# Designing a minibinder against a STAS/SEC14 domain-containing protein

The target is a STAS/SEC14 domain-containing protein from Cyanophyceae.

Target sequence: MATVQFKSEISIELDQLLTGVAQLDTPDLEKLLIQVRQVLAHRQNPSLPALELELLQKINQAIPEEIQQKYNDLSAKMRSQTITPEEHQDLLKLIDIVEKADCDRLQHLIQLSQLRNISLAELMKQLQIHPQPVHV

Starting binder: SRSLKELLLKEYKRVRMRNIFRLVRILIKANGIDVDEEELEEVKDESDDASDIEELEELFEEILDEDEAEYLIDLAEAII

In silico complex, binder last:
Amino acid sequence: MATVQFKSEISIELDQLLTGVAQLDTPDLEKLLIQVRQVLAHRQNPSLPALELELLQKINQAIPEEIQQKYNDLSAKMRSQTITPEEHQDLLKLIDIVEKADCDRLQHLIQLSQLRNISLAELMKQLQIHPQPVHV
Amino acid sequence: SRSLKELLLKEYKRVRMRNIFRLVRILIKANGIDVDEEELEEVKDESDDASDIEELEELFEEILDEDEAEYLIDLAEAII
Repeated sequence: MATVQFKSEISIELDQLLTGVAQLDTPDLEKLLIQVRQVLAHRQNPSLPALELELLQKINQAIPEEIQQKYNDLSAKMRSQTITPEEHQDLLKLIDIVEKADCDRLQHLIQLSQLRNISLAELMKQLQIHPQPVHV
Repeated sequence: SRSLKELLLKEYKRVRMRNIFRLVRILIKANGIDVDEEELEEVKDESDDASDIEELEELFEEILDEDEAEYLIDLAEAII
């Protein structure tokens, strides 16, 4: 909702406010619901901004690029059947590191989606978490 | 040589399907989907023989509806 107002103290009874809420169209009503949920969440946990930042930092904590690249390279060799047994052993070790991180990242994404009162899919869209292009 | 390479590829696929299964299991719980744990364990055991994600999705359709299985698999793929 875009309203520009000169701030003054206006006293409105809750019942009058609720009557006006019933007249909102669906998109505005959905925005109001999100705002109310955020206010309640903050009152229940005043440390919410710090928690949200911590979750964002954990979600953006990338595996070292060197490790990710080795995992990607060895995975490609596995799929093309050019991997050696020694490289296969290296791949097994990298699987534990990389794919455990995927599980941890998912759990933090779920926590953040609950904190923001949005679906996991919507959060992932907002954070641009999607399959990589063919020519990465 | 060829049989060794085929064995290594089979092991890799098995590990990849196991990890996608783990992600989907997390997603089932996060979405509040009520599944029978015995049926979920059967899907886990059957997933050892799945060779691609389409086969894994079909296994999940034994305990989820088609739309749920597709949705959760799509989310898991976006994470990996």

All structures and outcomes here are computational predictions about the interface, not measurements.

## Lys5Asn and Leu27Arg

In the binder's first helix, Lys5 hydrogen-bonds to the backbone of target Gln81, and Leu27 rests on target Leu106. What happens with asparagine and arginine in their places?

Computed binding goes down sharply, and the model cannot place the mutant reliably. Putting a charge against a leucine may be costly, but either change could be responsible.

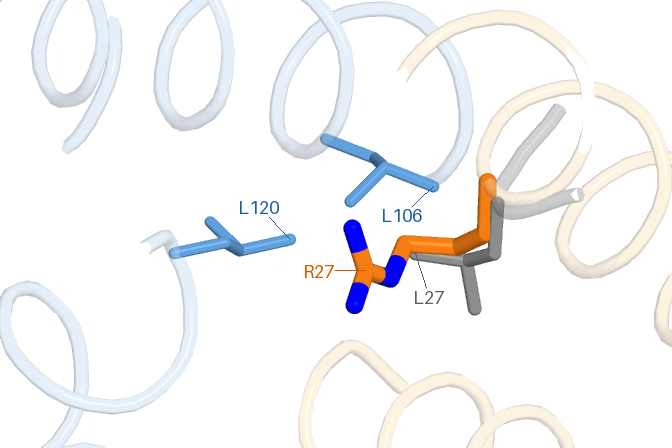
Leu27Arg near target Leu106 and Leu120, with the old side chain gray, the new one orange and target residues blue. Throughout, dashed lines are the polar contacts of just the one model drawn; the text follows the consensus of the predictions, so the two can differ.

## Leu4His and Leu8Arg

Early in the same helix, Leu4 grazes target Pro85 and Leu8 lies against target His88. How do histidine and arginine fare here?

Computed binding hardly moves. His4 makes no lasting contact, while Arg8 stays against His88 and adds a backbone hydrogen bond. Arginine's long hydrocarbon stem probably stands in for leucine.

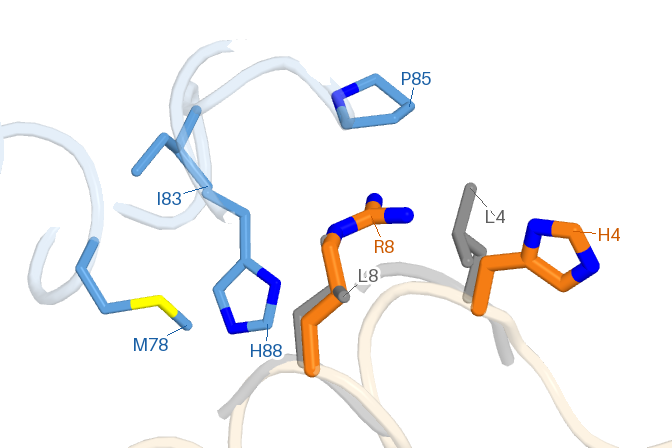
Leu8Arg and Leu4His beside target Met78, Ile83, Pro85 and His88.

## Lys5Met, Val15Ala and Ala30Gly

Along the first helix, Lys5 bonds to target Gln81, Val15 meets target Ile95, and Ala30 touches target Ile110. What comes of removing one charge and trimming two side chains?

This mutant is more likely to bind, by the model, and becomes the parent sequence. Met5 gives up the hydrogen bond but lies against both Gln81 and target Ile83. Ala15 still reaches Ile95, and Gly30 only skims the target. The added nonpolar contact may help, though no change is tested alone.

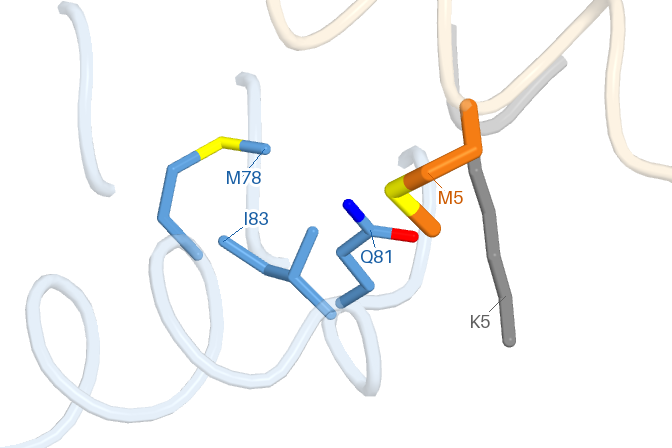
Lys5Met with target Met78, Gln81 and Ile83.

## Leu8Asn, Asn19Glu and Tyr71Met

Binder Leu8 contacts target His88, Asn19 in mid-helix meets target Glu99, and Tyr71, from the fourth helix, starts out against target Ala121. What does replacing all three do?

The combination is computed to be highly unfavorable, with no dependable bound arrangement. Glu19 would face another negative charge and Asn8 offers little nonpolar surface, so there is more than one suspect.

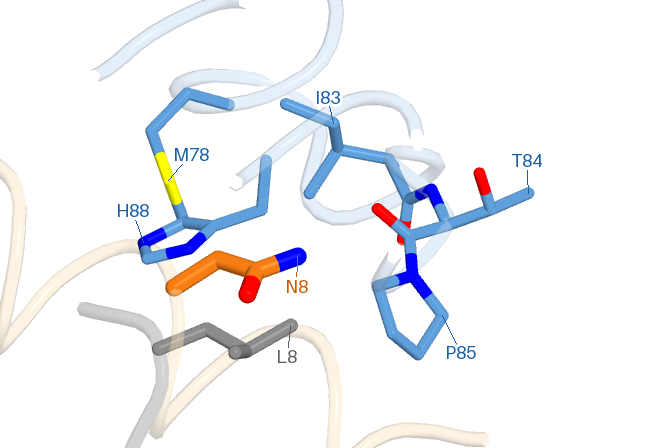
Leu8Asn, overlaid on the parent's pose, near target Ile83, Pro85 and His88.

## Ala78Val and Ile79Gln

At the end of the binder's fourth helix, Ala78 touches target His130 and Pro131. Ile79 nestles among target Asp102, Leu106 and Met124, its backbone bonded to target Arg105. Where do valine and glutamine lead?

Computed binding goes down. Val78 touches Pro131 and target Gln132, while Gln79 trades isoleucine's contacts for a backbone hydrogen bond with Gln132. A polar amide probably suits the leucine and methionine patch poorly.

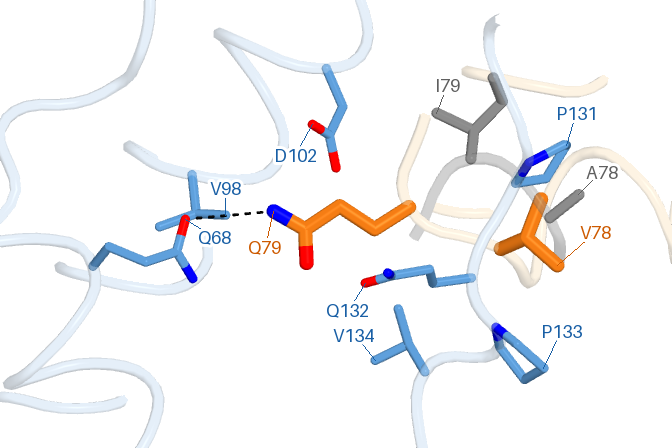
Ile79Gln and Ala78Val near target Asp102, Pro131 and Gln132, with the old binder overlaid on the new pose.

## Arg22Phe and Ile26Leu

Binder Arg22 forms a salt bridge with target Glu99, and Ile26, one turn along, touches target Cys103, Leu106 and Gln107. How do phenylalanine and leucine compare?

By the model, the mutant is far less likely to bind. Leu26 keeps the same neighbors, but Phe22 scarcely reaches Glu99. Leaving that acidic side chain without its polar partner is the likelier cause.

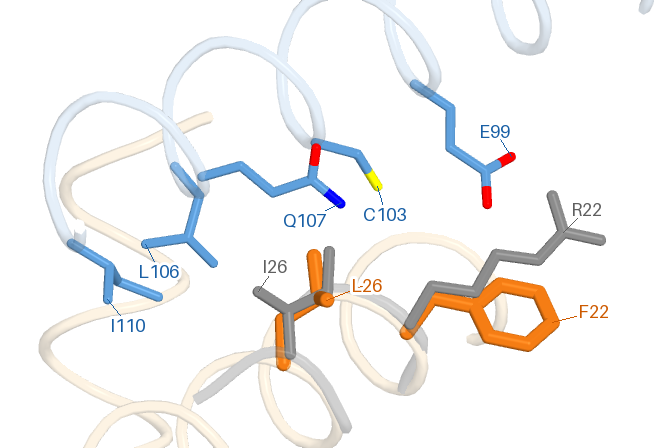
Ile26Leu and Arg22Phe facing target Glu99, Cys103, Leu106 and Gln107.

## Asn19Thr and Arg22Asn

Binder Asn19 leans on target Glu99, beside the salt bridge from Arg22. What if threonine and asparagine take over?

Computed binding goes up, and this mutant is the new parent sequence. Thr19 and Asn22 each hydrogen-bond to Glu99. Two short, neutral donors seem to serve it better than the salt bridge, although their separate contributions are unknown.

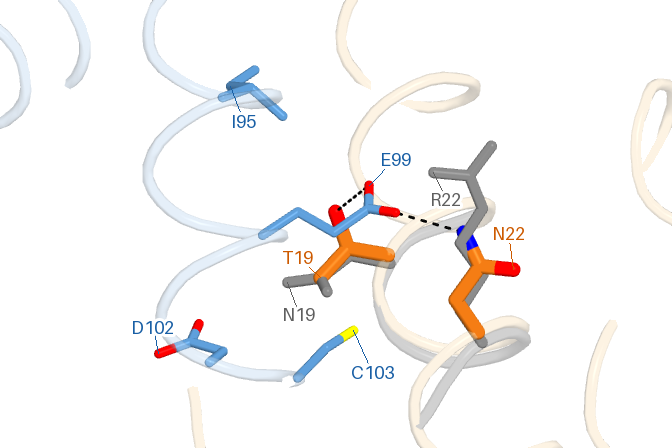
Asn19Thr and Arg22Asn around target Glu99.

## Leu8Thr and Leu27Tyr

Binder Leu8 sits against target His88, and Leu27 against target Leu106. What is the effect of shrinking the first and enlarging the second?

The pair is computed to be strongly unfavorable. Thr8 touches His88 and target Met78 without the backbone hydrogen bond, and Tyr27 leaves Leu106 for target Leu120. Threonine may be too short, or the ring too bulky to fit.

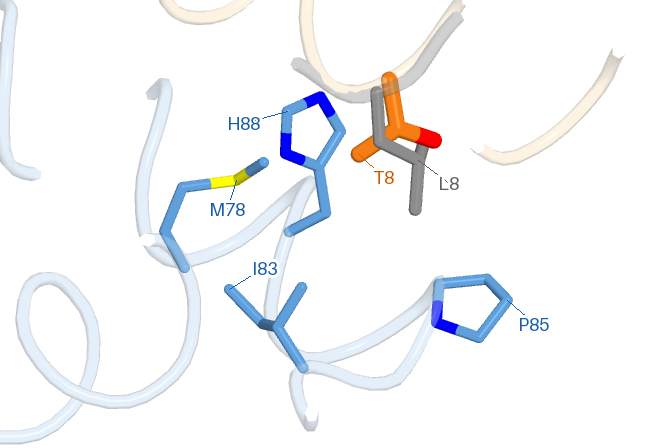
Leu8Thr among target Met78, Ile83, Pro85 and His88.

## Ala15Ile, Leu23Ile and Gly30Lys

On the first helix, Ala15 meets target Ile95, Leu23 fits against target Asp102, Cys103 and Leu106, and Gly30 skims target Ile110. How does the interface respond to two isoleucines and a lysine?

Computed binding drops steeply. Ile15 moves to target Leu92 and Lys30 rests on Ile110, while Ile23 only brushes Cys103 and Leu106. Isoleucine branches nearer the backbone than leucine and may fit poorly at 23, though the two larger side chains could also displace the helix.

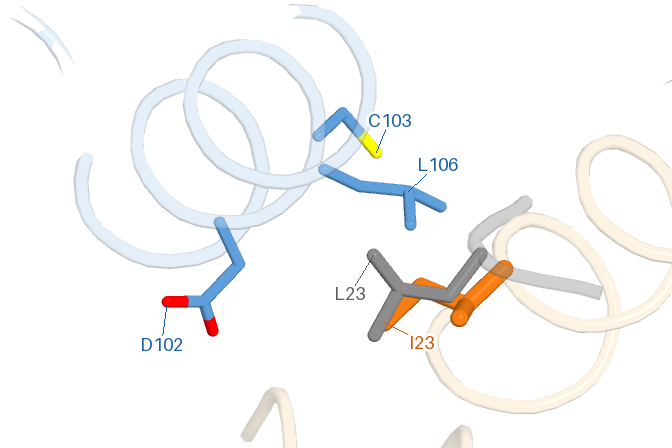
Leu23Ile opposite target Asp102, Cys103 and Leu106.

## Leu4Ile and Ile79Gln

Binder Leu4 lightly touches target Pro85, while Ile79 sits among target Asp102, Leu106 and Met124. How does glutamine do with a different companion change?

This mutant is less likely to bind, by the model. Ile4 has no stable contact. Gln79 bonds to target Arg105 and keeps Leu106, but loses Asp102 and Met124. Since position 4 tolerates histidine, the lost packing at 79 is the probable cause.

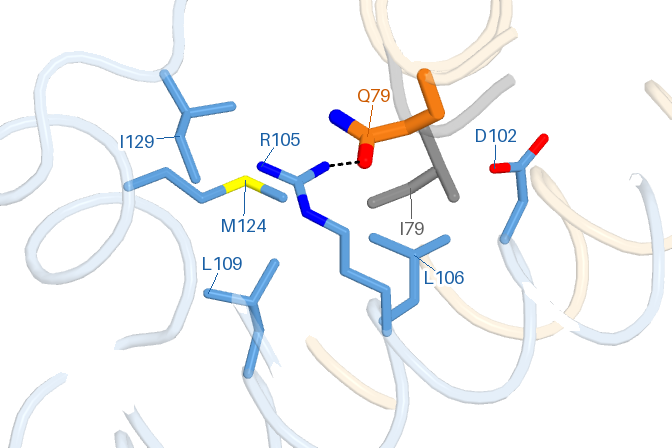
Ile79Gln near target Asp102, Arg105, Leu106 and Met124.

## Arg18Val, Thr19His and Ile26Ser

In the first helix, Arg18 grazes target Asp96 and Glu99, Thr19 bonds to Glu99, and Ile26 covers target Cys103, Leu106 and Gln107. What do valine, histidine and serine bring?

Together they are computed to be unfavorable. Val18 stays marginal, His19 switches its hydrogen bond to target Asp102, and Ser26 makes only faint contacts. Serine is probably too small to cover this patch, and Glu99 also loses a donor.

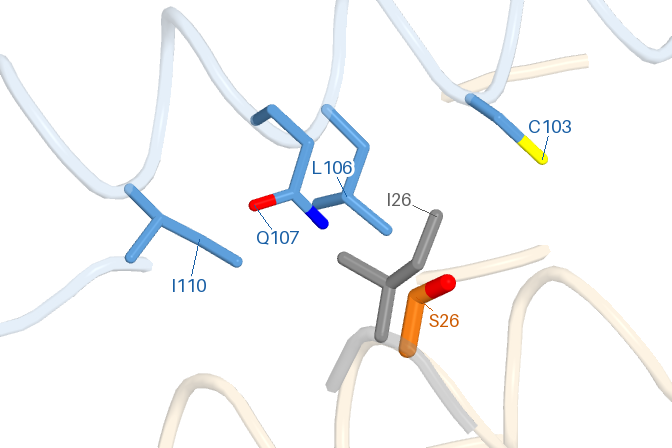
Ile26Ser across from target Cys103, Leu106, Gln107 and Ile110.

## Tyr12Phe and Leu75Tyr

Tyr12, in the binder's first helix, lies against target Met78, Leu91 and Ile95. Leu75, in the fourth, meets target Ala121 and Met124. What follows from removing a hydroxyl at one site and adding a ring at the other?

Computed binding declines. Phe12 keeps tyrosine's neighbors, whereas Tyr75 exchanges Ala121 for target Pro131. That suggests an awkward fit at 75, though the missing hydroxyl may matter too.

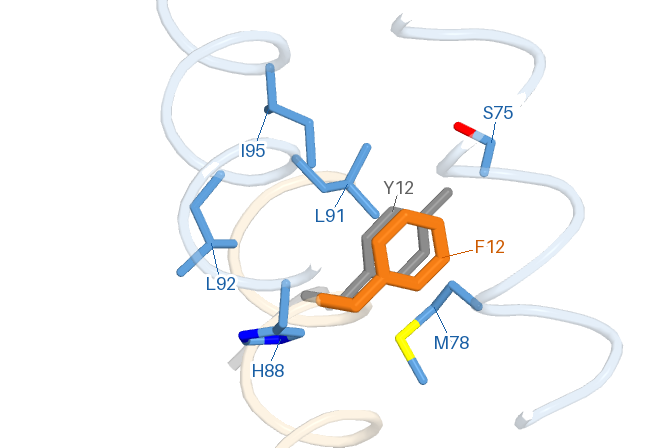
Tyr12Phe with target Met78, Leu91 and Ile95.

## Leu8Met, Leu9Glu and Glu77Leu

Binder Leu8 and Leu9 touch target His88 and Met78 respectively, and Glu77, in the fourth helix, grazes target Pro131 and Gln132. Does it matter if methionine, glutamate and leucine replace them?

The mutant is about as likely to bind as the parent sequence, by the model. Met8 keeps His88 and reaches target Pro85, Glu9 keeps Met78 and bonds to target Gln81, and Leu77 remains peripheral. The added contacts may merely offset the cost of a charge beside Met78.

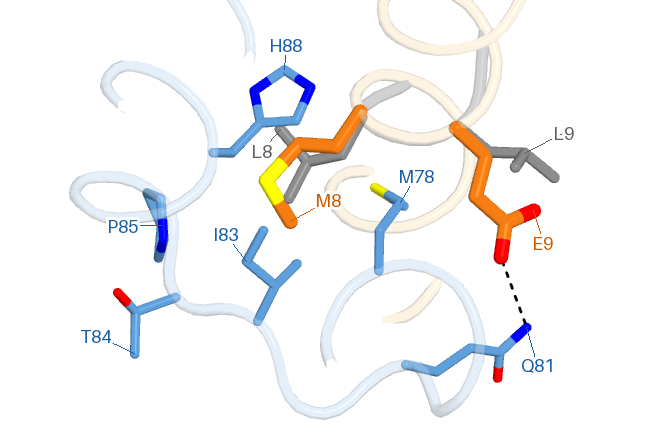
Leu8Met and Leu9Glu near target Met78, Gln81, Pro85 and His88.

## Leu8Met and Ile80Met

Leu8 lies on target His88, and the binder's last residue, Ile80, brushes target Asp102 and Gln132. What does methionine do at both?

Computed binding holds level. Met8 spans His88 and target Pro85, while Met80 only grazes Asp102. The chain's tip probably touches too little to matter much.

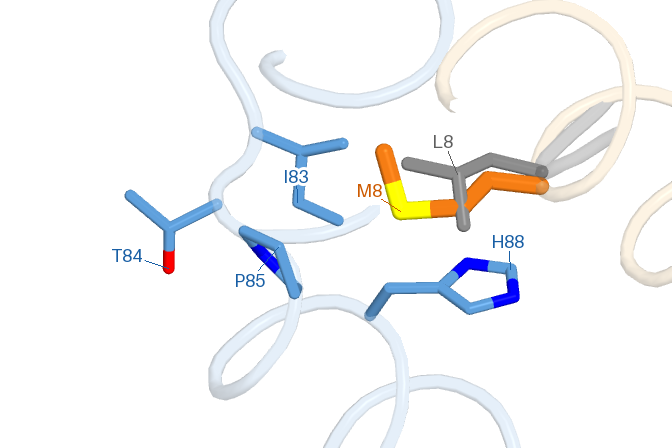
Leu8Met beside target Pro85 and His88.

## Tyr12Ala and Leu23Ile

Binder Tyr12 covers target Met78, Leu91 and Ile95, and Leu23 meets target Asp102, Cys103 and Leu106. How do alanine and isoleucine fare?

The model finds this mutant much less likely to bind and settles on no trustworthy placement. Alanine cannot fill the space of a ring, and Ile23 appears in an earlier steep drop, so both changes may contribute.

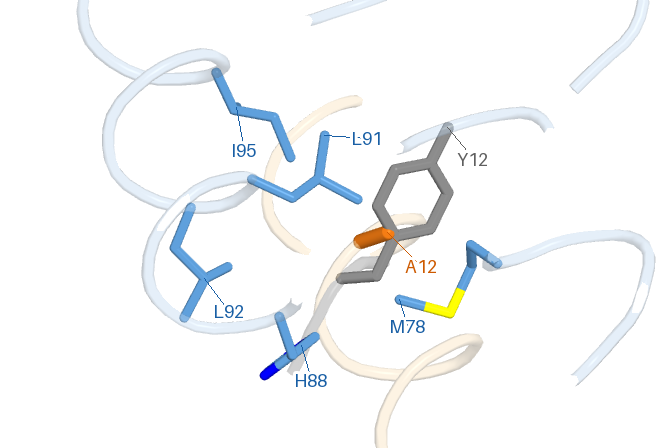
Tyr12Ala facing target Met78, Leu91 and Ile95.

## Leu4Glu, Leu8Met and Asp74Asn

Binder Leu4 grazes target Pro85, Leu8 meets target His88, and Asp74, in the fourth helix, has no regular partner. What happens when one acid is added and another removed, alongside methionine?

The set is computed to be roughly neutral. Glu4 still grazes Pro85, Met8 touches Pro85 and His88, and Asn74 stays clear. Both charge changes probably lie too far out to count.

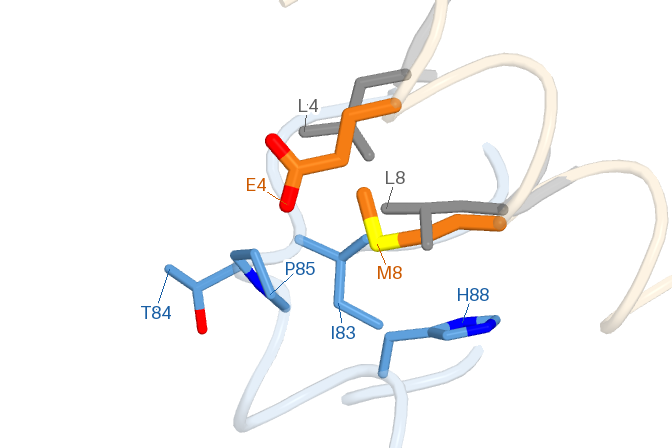
Leu8Met and Leu4Glu near target Pro85 and His88.

## Leu8Met and Leu27Met

Binder Leu8 and Leu27 rest on target His88 and Leu106 respectively. What does a more flexible nonpolar side chain offer at each?

Computed binding is essentially unchanged. Met8 adds target Pro85, and Met27 adds target Leu120 while keeping Leu106, which tyrosine loses. The contacts do not explain why this extra reach brings no gain.

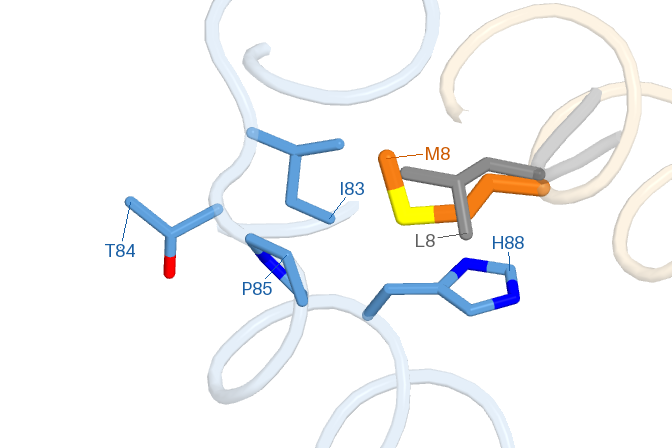
Leu8Met next to target Ile83, Pro85 and His88.

## Leu27Met and Asp74Asn

Binder Leu27 touches target Leu106, and Asp74 makes no consistent contact. How does methionine at 27 behave when position 8 remains leucine?

By the model, this mutant is about as likely to bind as the parent sequence. Met27 again bridges Leu106 and target Leu120, and Asn74 stays off the target. Methionine and leucine seem interchangeable here.

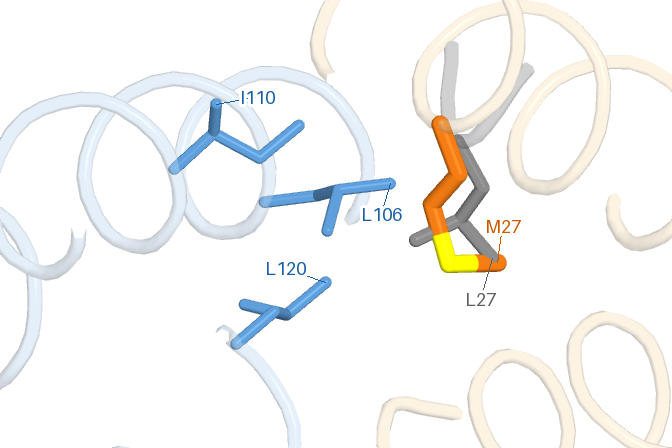
Leu27Met with target Leu106, Ile110 and Leu120.

## The resulting design

The best design carries Lys5Met, Val15Ala, Ala30Gly, Asn19Thr and Arg22Asn. Its interface is confidently predicted, and it is more likely to bind than the starting binder, by the model.

Final binder: SRSLMELLLKEYKRARMRTIFNLVRILIKGNGIDVDEEELEEVKDESDDASDIEELEELFEEILDEDEAEYLIDLAEAII

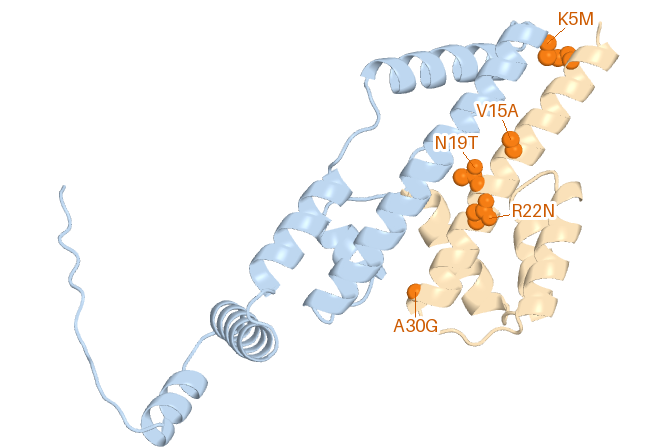
The whole final complex, with the target pale blue, the binder pale orange and side chains that differ from the start as orange spheres.

## What this target wants

The predictions favor two nonpolar patches with a polar site between them, though most evidence comes from combined changes. At one end, binder position 12 suits an aromatic ring against target Met78, Leu91 and Ile95. Nearby they favor methionine at 5, alanine at 15, and leucine or a longer side chain at 8, against target His88. In the middle, threonine at 19 and asparagine at 22 donate hydrogen bonds to target Glu99.

At the other end, binder Leu23, Ile26, Leu27 or Met27, and Ile79 surround target Leu106, while Leu75 covers target Ala121 and Met124. Positions 4, 74, 77 and 80 appear forgiving.

The predictions argue against short polar residues at 8 or 26, alanine at 12, glutamate at 19, phenylalanine at 22, isoleucine at 23, arginine at 27, tyrosine at 27 or 75, and glutamine at 79.